# Side-chain swaps in a nanobody modelled against beta-lactamase

Target, beta-lactamase: MKKNKFRKGNEIMSKLCKANVYKACRNVSISYENGFGVKQDYFKAKELYEKACKGNDYVACFNLGIIYKYGQGIKQDYQKTNEFYKKACDGGHNTACFYYNAQEVK

Starting nanobody, numbered sequentially along the chain: QVQLQESGGGLVQPGGSLRLSCAASGTDFDTEINGWYRQAPGKERELVASIMEGYEPDYAESVEGRFTISRDNVKNTLYLQMNSLKPEDTAMYYCRDANTRSWGQGTQVTVSS

This is the structural model for those sequences.
């Protein structure tokens, strides 16, 4: 397998994610979203971002909002987009604040 | 917002070397510039190399052994050392920070005799 190094990293991070190391959940999510060492799978990325976001990884909350904004592997949902942008923003994620405020503009 | 700026591209002969840099600026909290991508004329953008905290770097098959990705976390700067360059490596090269979904503006690499 030509992608063995990210594949091995994803295996390690998946075990850490099961142990509630939420940054590891986010890192595996990024791998699924971008196809790093795994076949790209937006739905798996969403599931892992959800776990990380529930654990207050606000980068994961922001990326989850983006997945709902563009309907990546799931049905587009602007209300969920705003919900997750706001959570990320309230946690100090400035890019999420920018996007949340821009969506309030008519 | 995070702004990414690539530099280090240029014109080089086959077999030559270039070192690309991608510097992040602006307000960020978990910026992790994690990939170099390239887009040749008439082709889609493709991943060239990836790096992420806790992972060993990975490379596209076409550049493995010739390119080395590295990252300076203190300077928040991503590098791509490109050796043994071939005409097929000619492209616009972009960096990306997946945590903020930011792209750089690109730096042109041209390999021709």
């Amino acid at each position: 397998m030509k992608k063995n190094k990210f594949r091995k990293g994803n295996e390690i991070m998946s075990k850490l994610c099961k142990a509630n190391v939420y940054k590891a959940c986010r890192n595996v999510s990024i791998s699924y979203e971008n196809g790093f060492g795994v076949k790209q799978d937006y739905f798996k990325a969403k599931e892992l971002y959800e776990k990380a976001c529930k654990g207050n990884d606000y980068v994961a909350c922001f990326n989850l909002g983006i997945i709902y904004k563009y309907g990546q592997g799931i049905k587009q949902d602007y209300q969920k987009t705003n919900e997750f942008y706001k959570k990320a923003c309230d946690g100090g994620h400035n890019t999420a604040c920018f996007y949340y405020n821009a969506q309030e503009v008519k | 917002q995070v702004q990414l700026q690539e530099s280090g591209g240029g014109l080089v002969q086959p077999g030559g070397s270039l070192r690309l840099s991608c510097a992040a600026s602006g307000t960020d909290f978990d910026t992790e510039i994690n990939g170099w991508y390239r887009q040749a004329p008439g082709k889609e953008r493709e991943l060239v190399a990836s790096i992420m905290e806790g992972y060993e770097p990975d490379y596209a098959e076409s550049v493995e052994g010739r390119f080395t990705i590295s990252r300076d976390n203190v300077k928040n700067t991503l590098y791509l050392q490109m050796n043994s360059l071939k005409p097929e490596d000619t492209a616009m090269y972009y960096c990306r920070d997946a945590n903020t979904r930011s792209w750089g503006q690109g730096t042109q690499v041209t390999v021709s005799s």

All structures and effects on binding described here were predicted by computation, not measured in a laboratory.

## 1. Positions 55 and 99

The first variant swapped Y to I at position 55 and N to D at position 99, and ranked far worse than the starting design, which served as the reference. In CDR2, binder Y55 had lain against target F6, G9, N10, M13 and N27 and hydrogen-bonded to N10, while N99 in CDR3 had touched target V59. Losing the ring or placing a charge beside valine could have hurt, but no reliable complex was predicted to distinguish these possibilities.

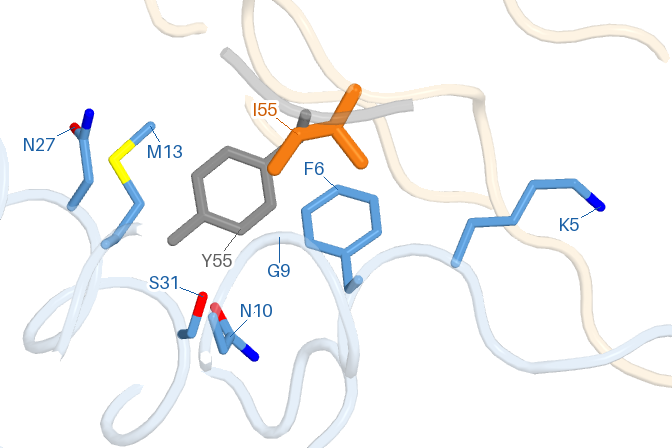
Y to I at position 55, with the old side chain gray, the new one orange, and target residues including F6, N10 and M13 blue. These views use one predicted model apiece and draw its polar contacts as dashes; some don't hold up in repeat predictions, and the text doesn't count them.

## 2. Position 101

Swapping R to I at position 101 left the ranking about level, and the reference stood. Binder R101 had formed a salt bridge with target E33 and rested on I66, whereas isoleucine met target Y70 and Q72. These new contacts, together with a new salt bridge from binder E56 to target K5, may have offset the loss.

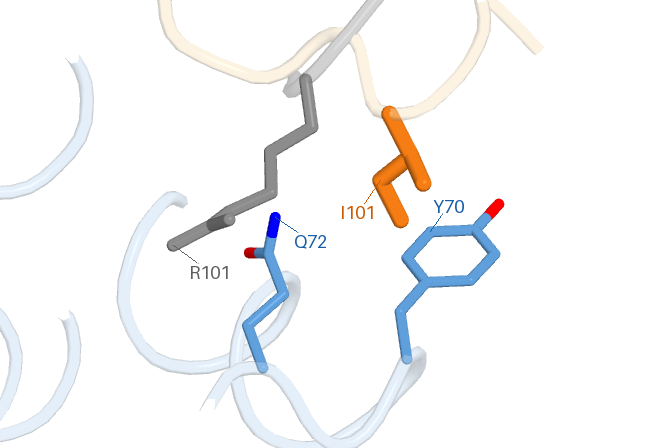
R to I at position 101 near target Y70 and Q72, with the old binder overlaid on the new pose.

## 3. Positions 53 and 99

With E to Q at position 53 and N to D at position 99, the design ranked worse and could not be placed with confidence. Glutamine removed the charge behind binder E53's salt bridge to target K23, and aspartate again added one beside target V59. Both setbacks so far shared this aspartate, although it was never tested alone.

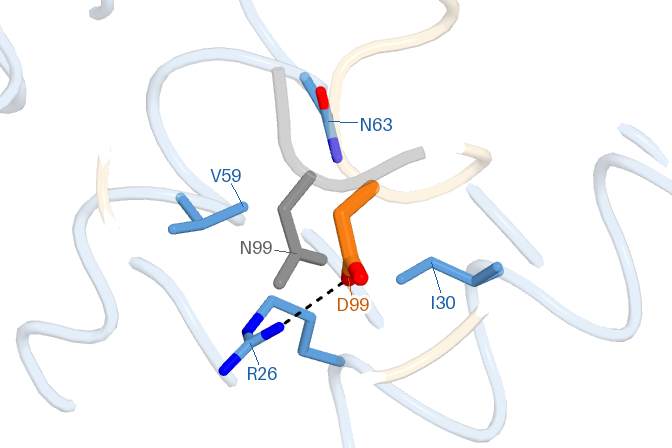
N to D at position 99, with target R26, I30, V59 and N63.

## 4. Positions 30, 52 and 101

This variant combined D to Y at position 30, M to Q at position 52 and R to H at position 101. It ranked better and became the reference. Binder Y30, in CDR1, kept the contact with target V59 and reached H93. Binder Q52 gave up methionine's contacts with target F6 and N27, retained I30, and added F36 and a hydrogen bond to S31. Binder H101 replaced the salt bridge with hydrogen bonds to target E33 and N63, its ring lying against F62, N63 and I66.

Nearby, the backbones of binder A98 and N99 gained hydrogen bonds to target N63 and H93, respectively, and binder T100 met target T95. Binder S50 lost target F6, and binder Y55 lost target N27. A closer fit of CDR3 may have helped, but no single swap could be credited.

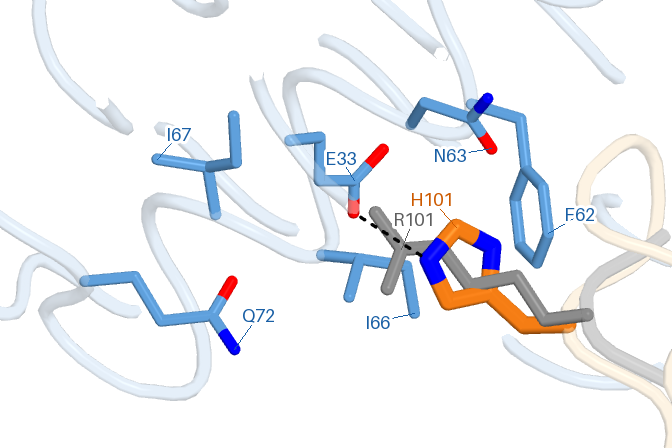
R to H at position 101, with target E33, F62, N63 and I66.

## 5. Position 58

A lone swap of D to N at position 58 ranked far worse, leaving the binding mode uncertain. Binder D58 had touched target G37 and hydrogen-bonded to its backbone. Since asparagine is nearly the same size, the result suggested a need for the carboxylate, a stronger hydrogen-bond acceptor than an amide.

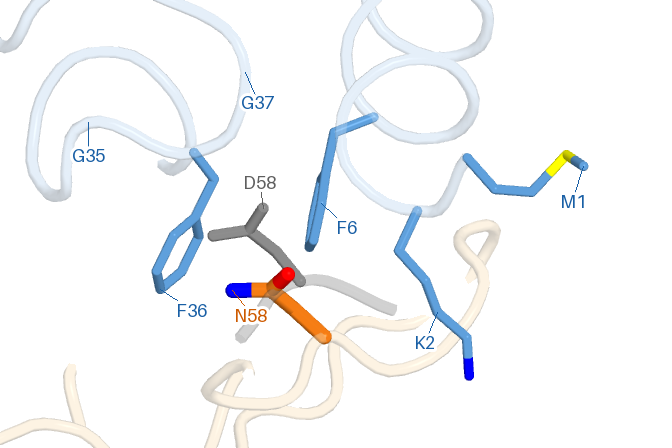
D to N at position 58, with target F6, G35, F36 and G37.

## 6. Positions 55 and 96

Pairing Y to I at position 55 with R to Y at position 96 gave a design that ranked better, and both swaps entered the reference. Binder I55 still covered target G9, N10 and M13, though without tyrosine's contact with F6 or hydrogen bond to N10. Binder R96 had hydrogen-bonded to target N34, which Y96 only grazed.

The gains appeared elsewhere: binder E56 left target K5 and hydrogen-bonded to the G9 backbone, and binder A98 settled against target I30. Isoleucine was thus acceptable in this setting, hinting that the first variant had suffered from its aspartate or its different background.

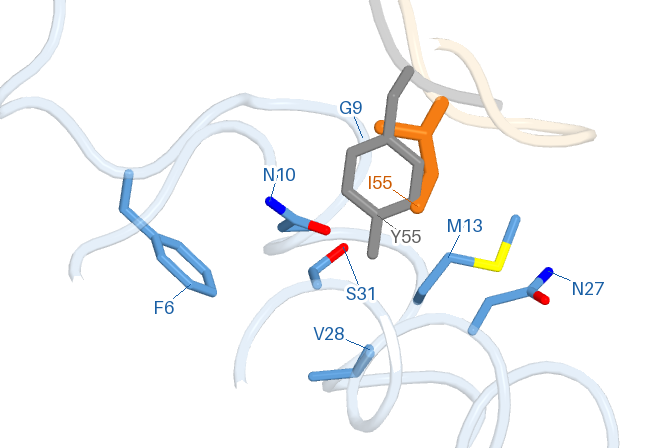
Y to I at position 55, with target F6, G9, N10 and M13.

## 7. Positions 28 and 50

After D to E at position 28 and S to E at position 50, the ranking was far worse and no dependable pose emerged. Binder D28 had hydrogen-bonded to target T95 and its backbone, an arrangement that a longer side chain might overshoot. Binder S50 had sat against target F36, whose nonpolar ring probably suited a bulky, charged neighbor poorly.

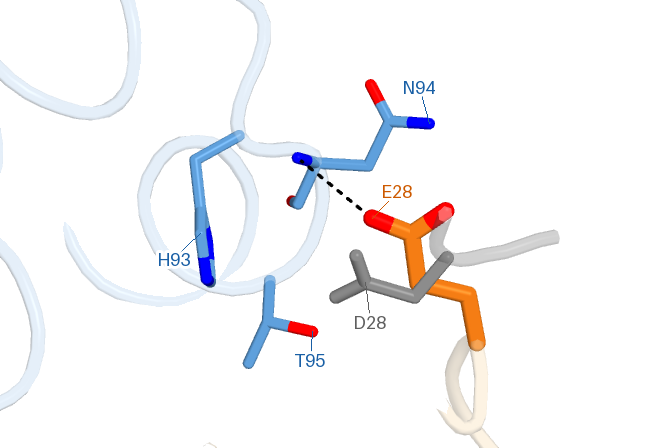
D to E at position 28, with target H93, N94 and T95.

## 8. Positions 28, 34 and 55

The swaps D to K at position 28, N to M at position 34 and I to L at position 55 together ranked far worse. Lysine could not accept hydrogen bonds from target T95 as aspartate could. Methionine lengthened a side chain touching target F36, and leucine shifted the branch point over target G9, N10 and M13. Without a trustworthy complex, their effects remained unresolved.

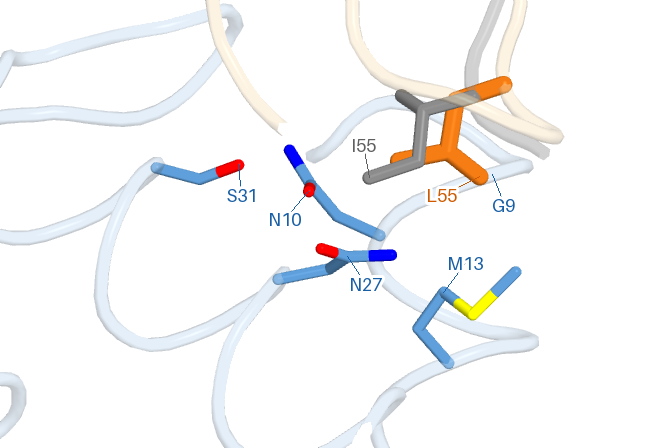
I to L at position 55 near target G9, N10 and M13, overlaid on the earlier pose.

## 9. Positions 28, 99 and 100

A variant carrying D to S at position 28, N to H at position 99 and T to I at position 100 ranked far worse, with no clear docking position. Serine may have been too short to preserve the bonds to target T95. The other swaps enlarged binder N99, which had contacted target V59 and H93, and binder T100, which had rested on T95, possibly crowding CDR3.

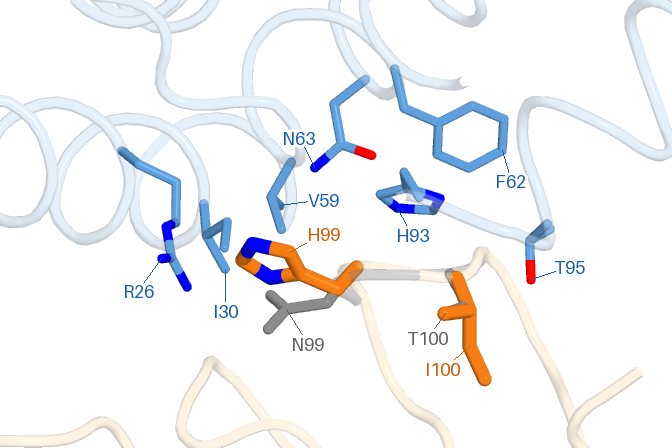
N to H at position 99 and T to I at position 100 near target V59, H93 and T95, overlaid on the earlier pose.

## 10. Position 57

Replacing P with Q at position 57 made the design rank far worse. The backbone of binder P57 had hydrogen-bonded to target R7. Glutamine made no lasting target contact, and binder Q52 also lost target F36. Proline restricts backbone rotation, so it may have held CDR2 in a shape that supported these interactions.

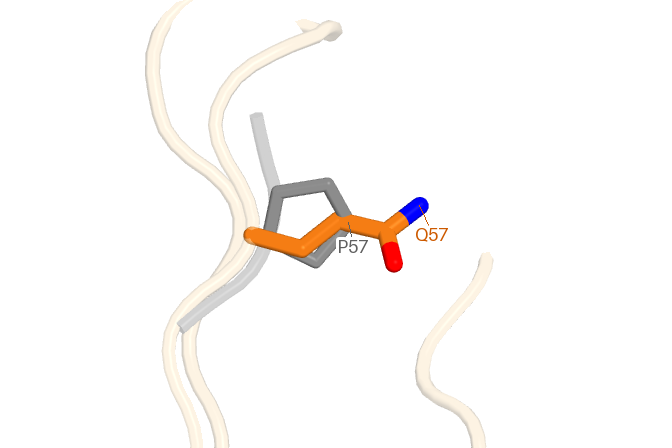
P to Q at position 57, with the old binder overlaid on the new pose and no target residue close enough to draw.

## 11. Positions 28, 52 and 55

Combining D to N at position 28, Q to K at position 52 and I to S at position 55 ranked far worse and yielded no credible pose. Asparagine neutralized the binder's partner for target T95. Lysine replaced an amide that had hydrogen-bonded to target S31 and the N27 backbone, while serine offered little nonpolar surface to target M13. Any of these might have contributed.

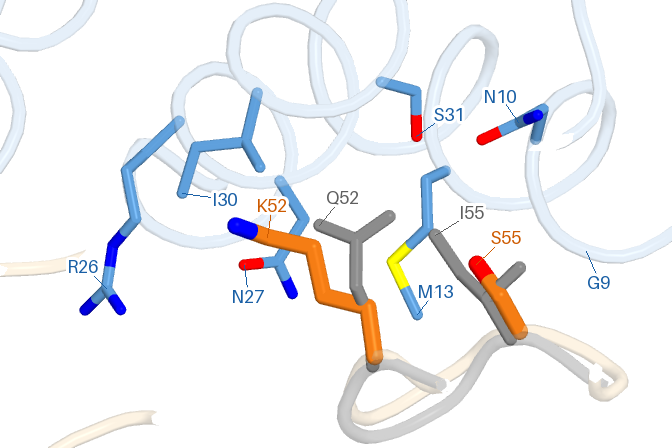
Q to K at position 52 and I to S at position 55 near target M13, N27 and S31, overlaid on the earlier pose.

## 12. Position 101

On its own, H to L at position 101 ranked far worse, and the predicted placement became unreliable. Leucine could in principle pack on target F62 and I66, but could not reproduce histidine's hydrogen bonds to target E33 and N63. Those bonds probably mattered in this reference, although nonpolar isoleucine had been tolerated in the starting design, where it found other partners.

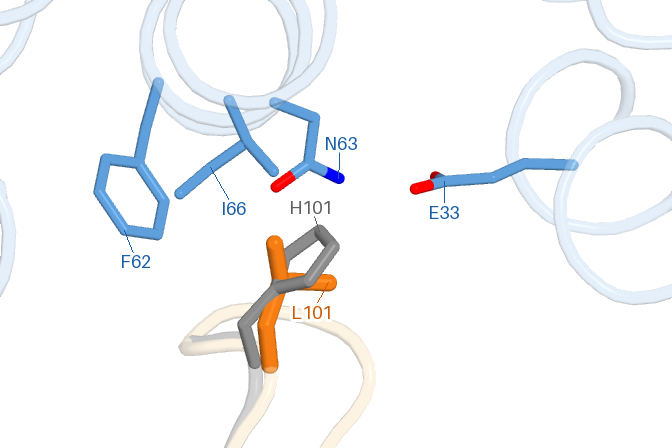
H to L at position 101 near target E33, F62, N63 and I66, overlaid on the earlier pose.

## 13. Position 29

The swap of F to D at position 29 ranked better and was carried into the reference. Neither side chain at this CDR1 position contacted the target consistently, so the contacts did not explain the gain. An effect on loop shape or overall charge was conceivable.

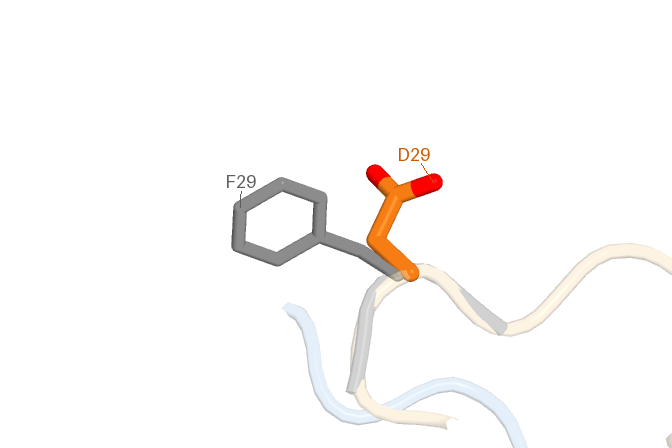
F to D at position 29, with no target residue close enough to draw.

## 14. Positions 28, 34 and 59

Introducing D to Y at position 28, N to D at position 34 and Y to M at position 59 produced a far worse ranking and no settled pose. A large ring replaced the carboxylate at target T95, and a charge appeared beside target F36. Binder Y59 had bonded to target K5 through its backbone, so any effect of methionine was probably indirect.

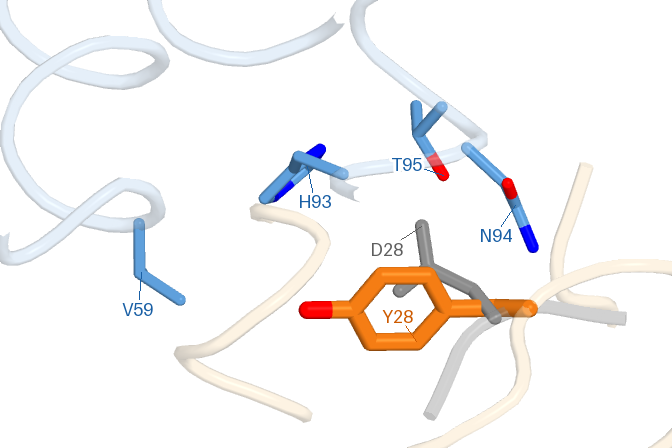
D to Y at position 28, with target V59, H93, N94 and T95.

## 15. Positions 30, 55 and 96

With Y to F at position 30, I to F at position 55 and Y to S at position 96, the variant ranked far worse. Binder F30 still lay against target V59, G92 and H93, but lacked the hydroxyl for bonding to the G91 backbone. Binder S96 lost tyrosine's faint contacts with target N34 and F36. Binder F55 extended its packing to target F6, N27 and V28, yet binder E56 lost its bond to the target G9 backbone. The broader packing apparently did not compensate for the losses.

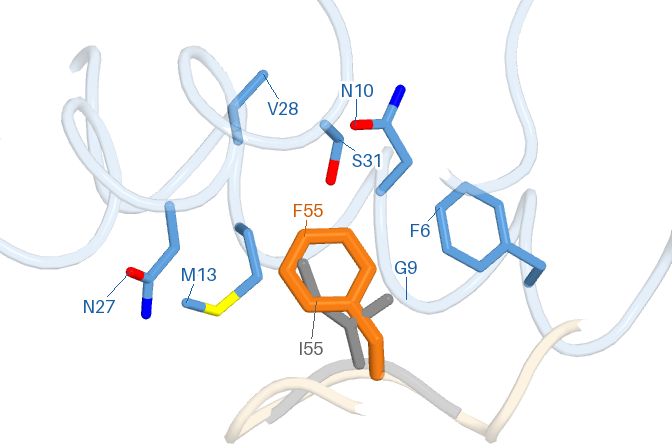
I to F at position 55, with target F6, M13, N27 and V28.

## 16. Positions 53, 98 and 99

The combination of E to T at position 53, A to S at position 98 and N to Y at position 99 ranked far worse, with no convincing complex. Threonine could not maintain the salt bridge to target K23. Serine put a hydroxyl beside nonpolar target I30, and tyrosine added bulk near target V59, possibly disturbing the binder's backbone bonds to target N63 and H93.

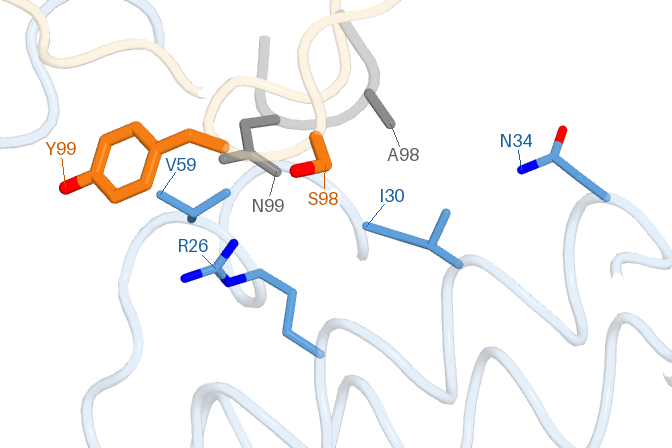
A to S at position 98 and N to Y at position 99, with target R26, I30, N34 and V59.

## What the predictions favored

Variant 13 was the best overall, ranking far better than the start with a confidently predicted interface. It carried D29, Y30, Q52, I55, Y96 and H101.

Final nanobody: QVQLQESGGGLVQPGGSLRLSCAASGTDDYTEINGWYRQAPGKERELVASIQEGIEPDYAESVEGRFTISRDNVKNTLYLQMNSLKPEDTAMYYCYDANTHSWGQGTQVTVSS

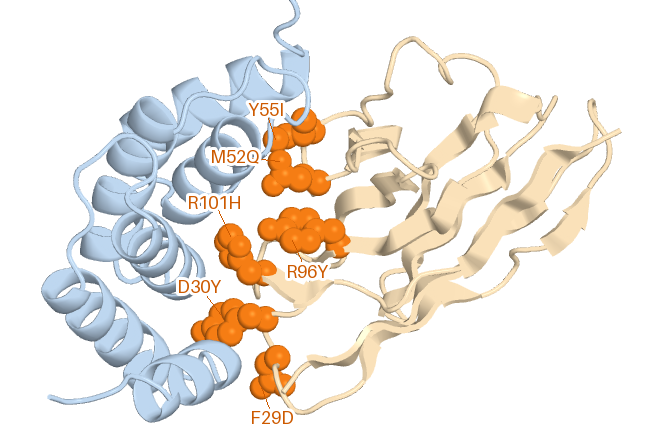
The final complex, with the target pale blue, the binder pale orange and side chains differing from the start as orange spheres.

Single swaps gave the clearest guidance. The predictions favored binder H101, able both to hydrogen-bond to target E33 and N63 and to pack on F62 and I66. They also favored a rigid P57, an acidic D58, which finally formed salt bridges with target K5 and R7, and aspartate over phenylalanine at position 29.

Combined swaps supported more tentative preferences: a short carboxylate at binder position 28 for target T95, tyrosine at 30 for target G91 to H93, an amide at 52 for target N27 and S31, an acid at 53 for target K23, and a compact nonpolar group at 55 for target M13. The predictions argued against disturbing these pairings, placing charge beside target F36, or enlarging binder residues 98 to 100.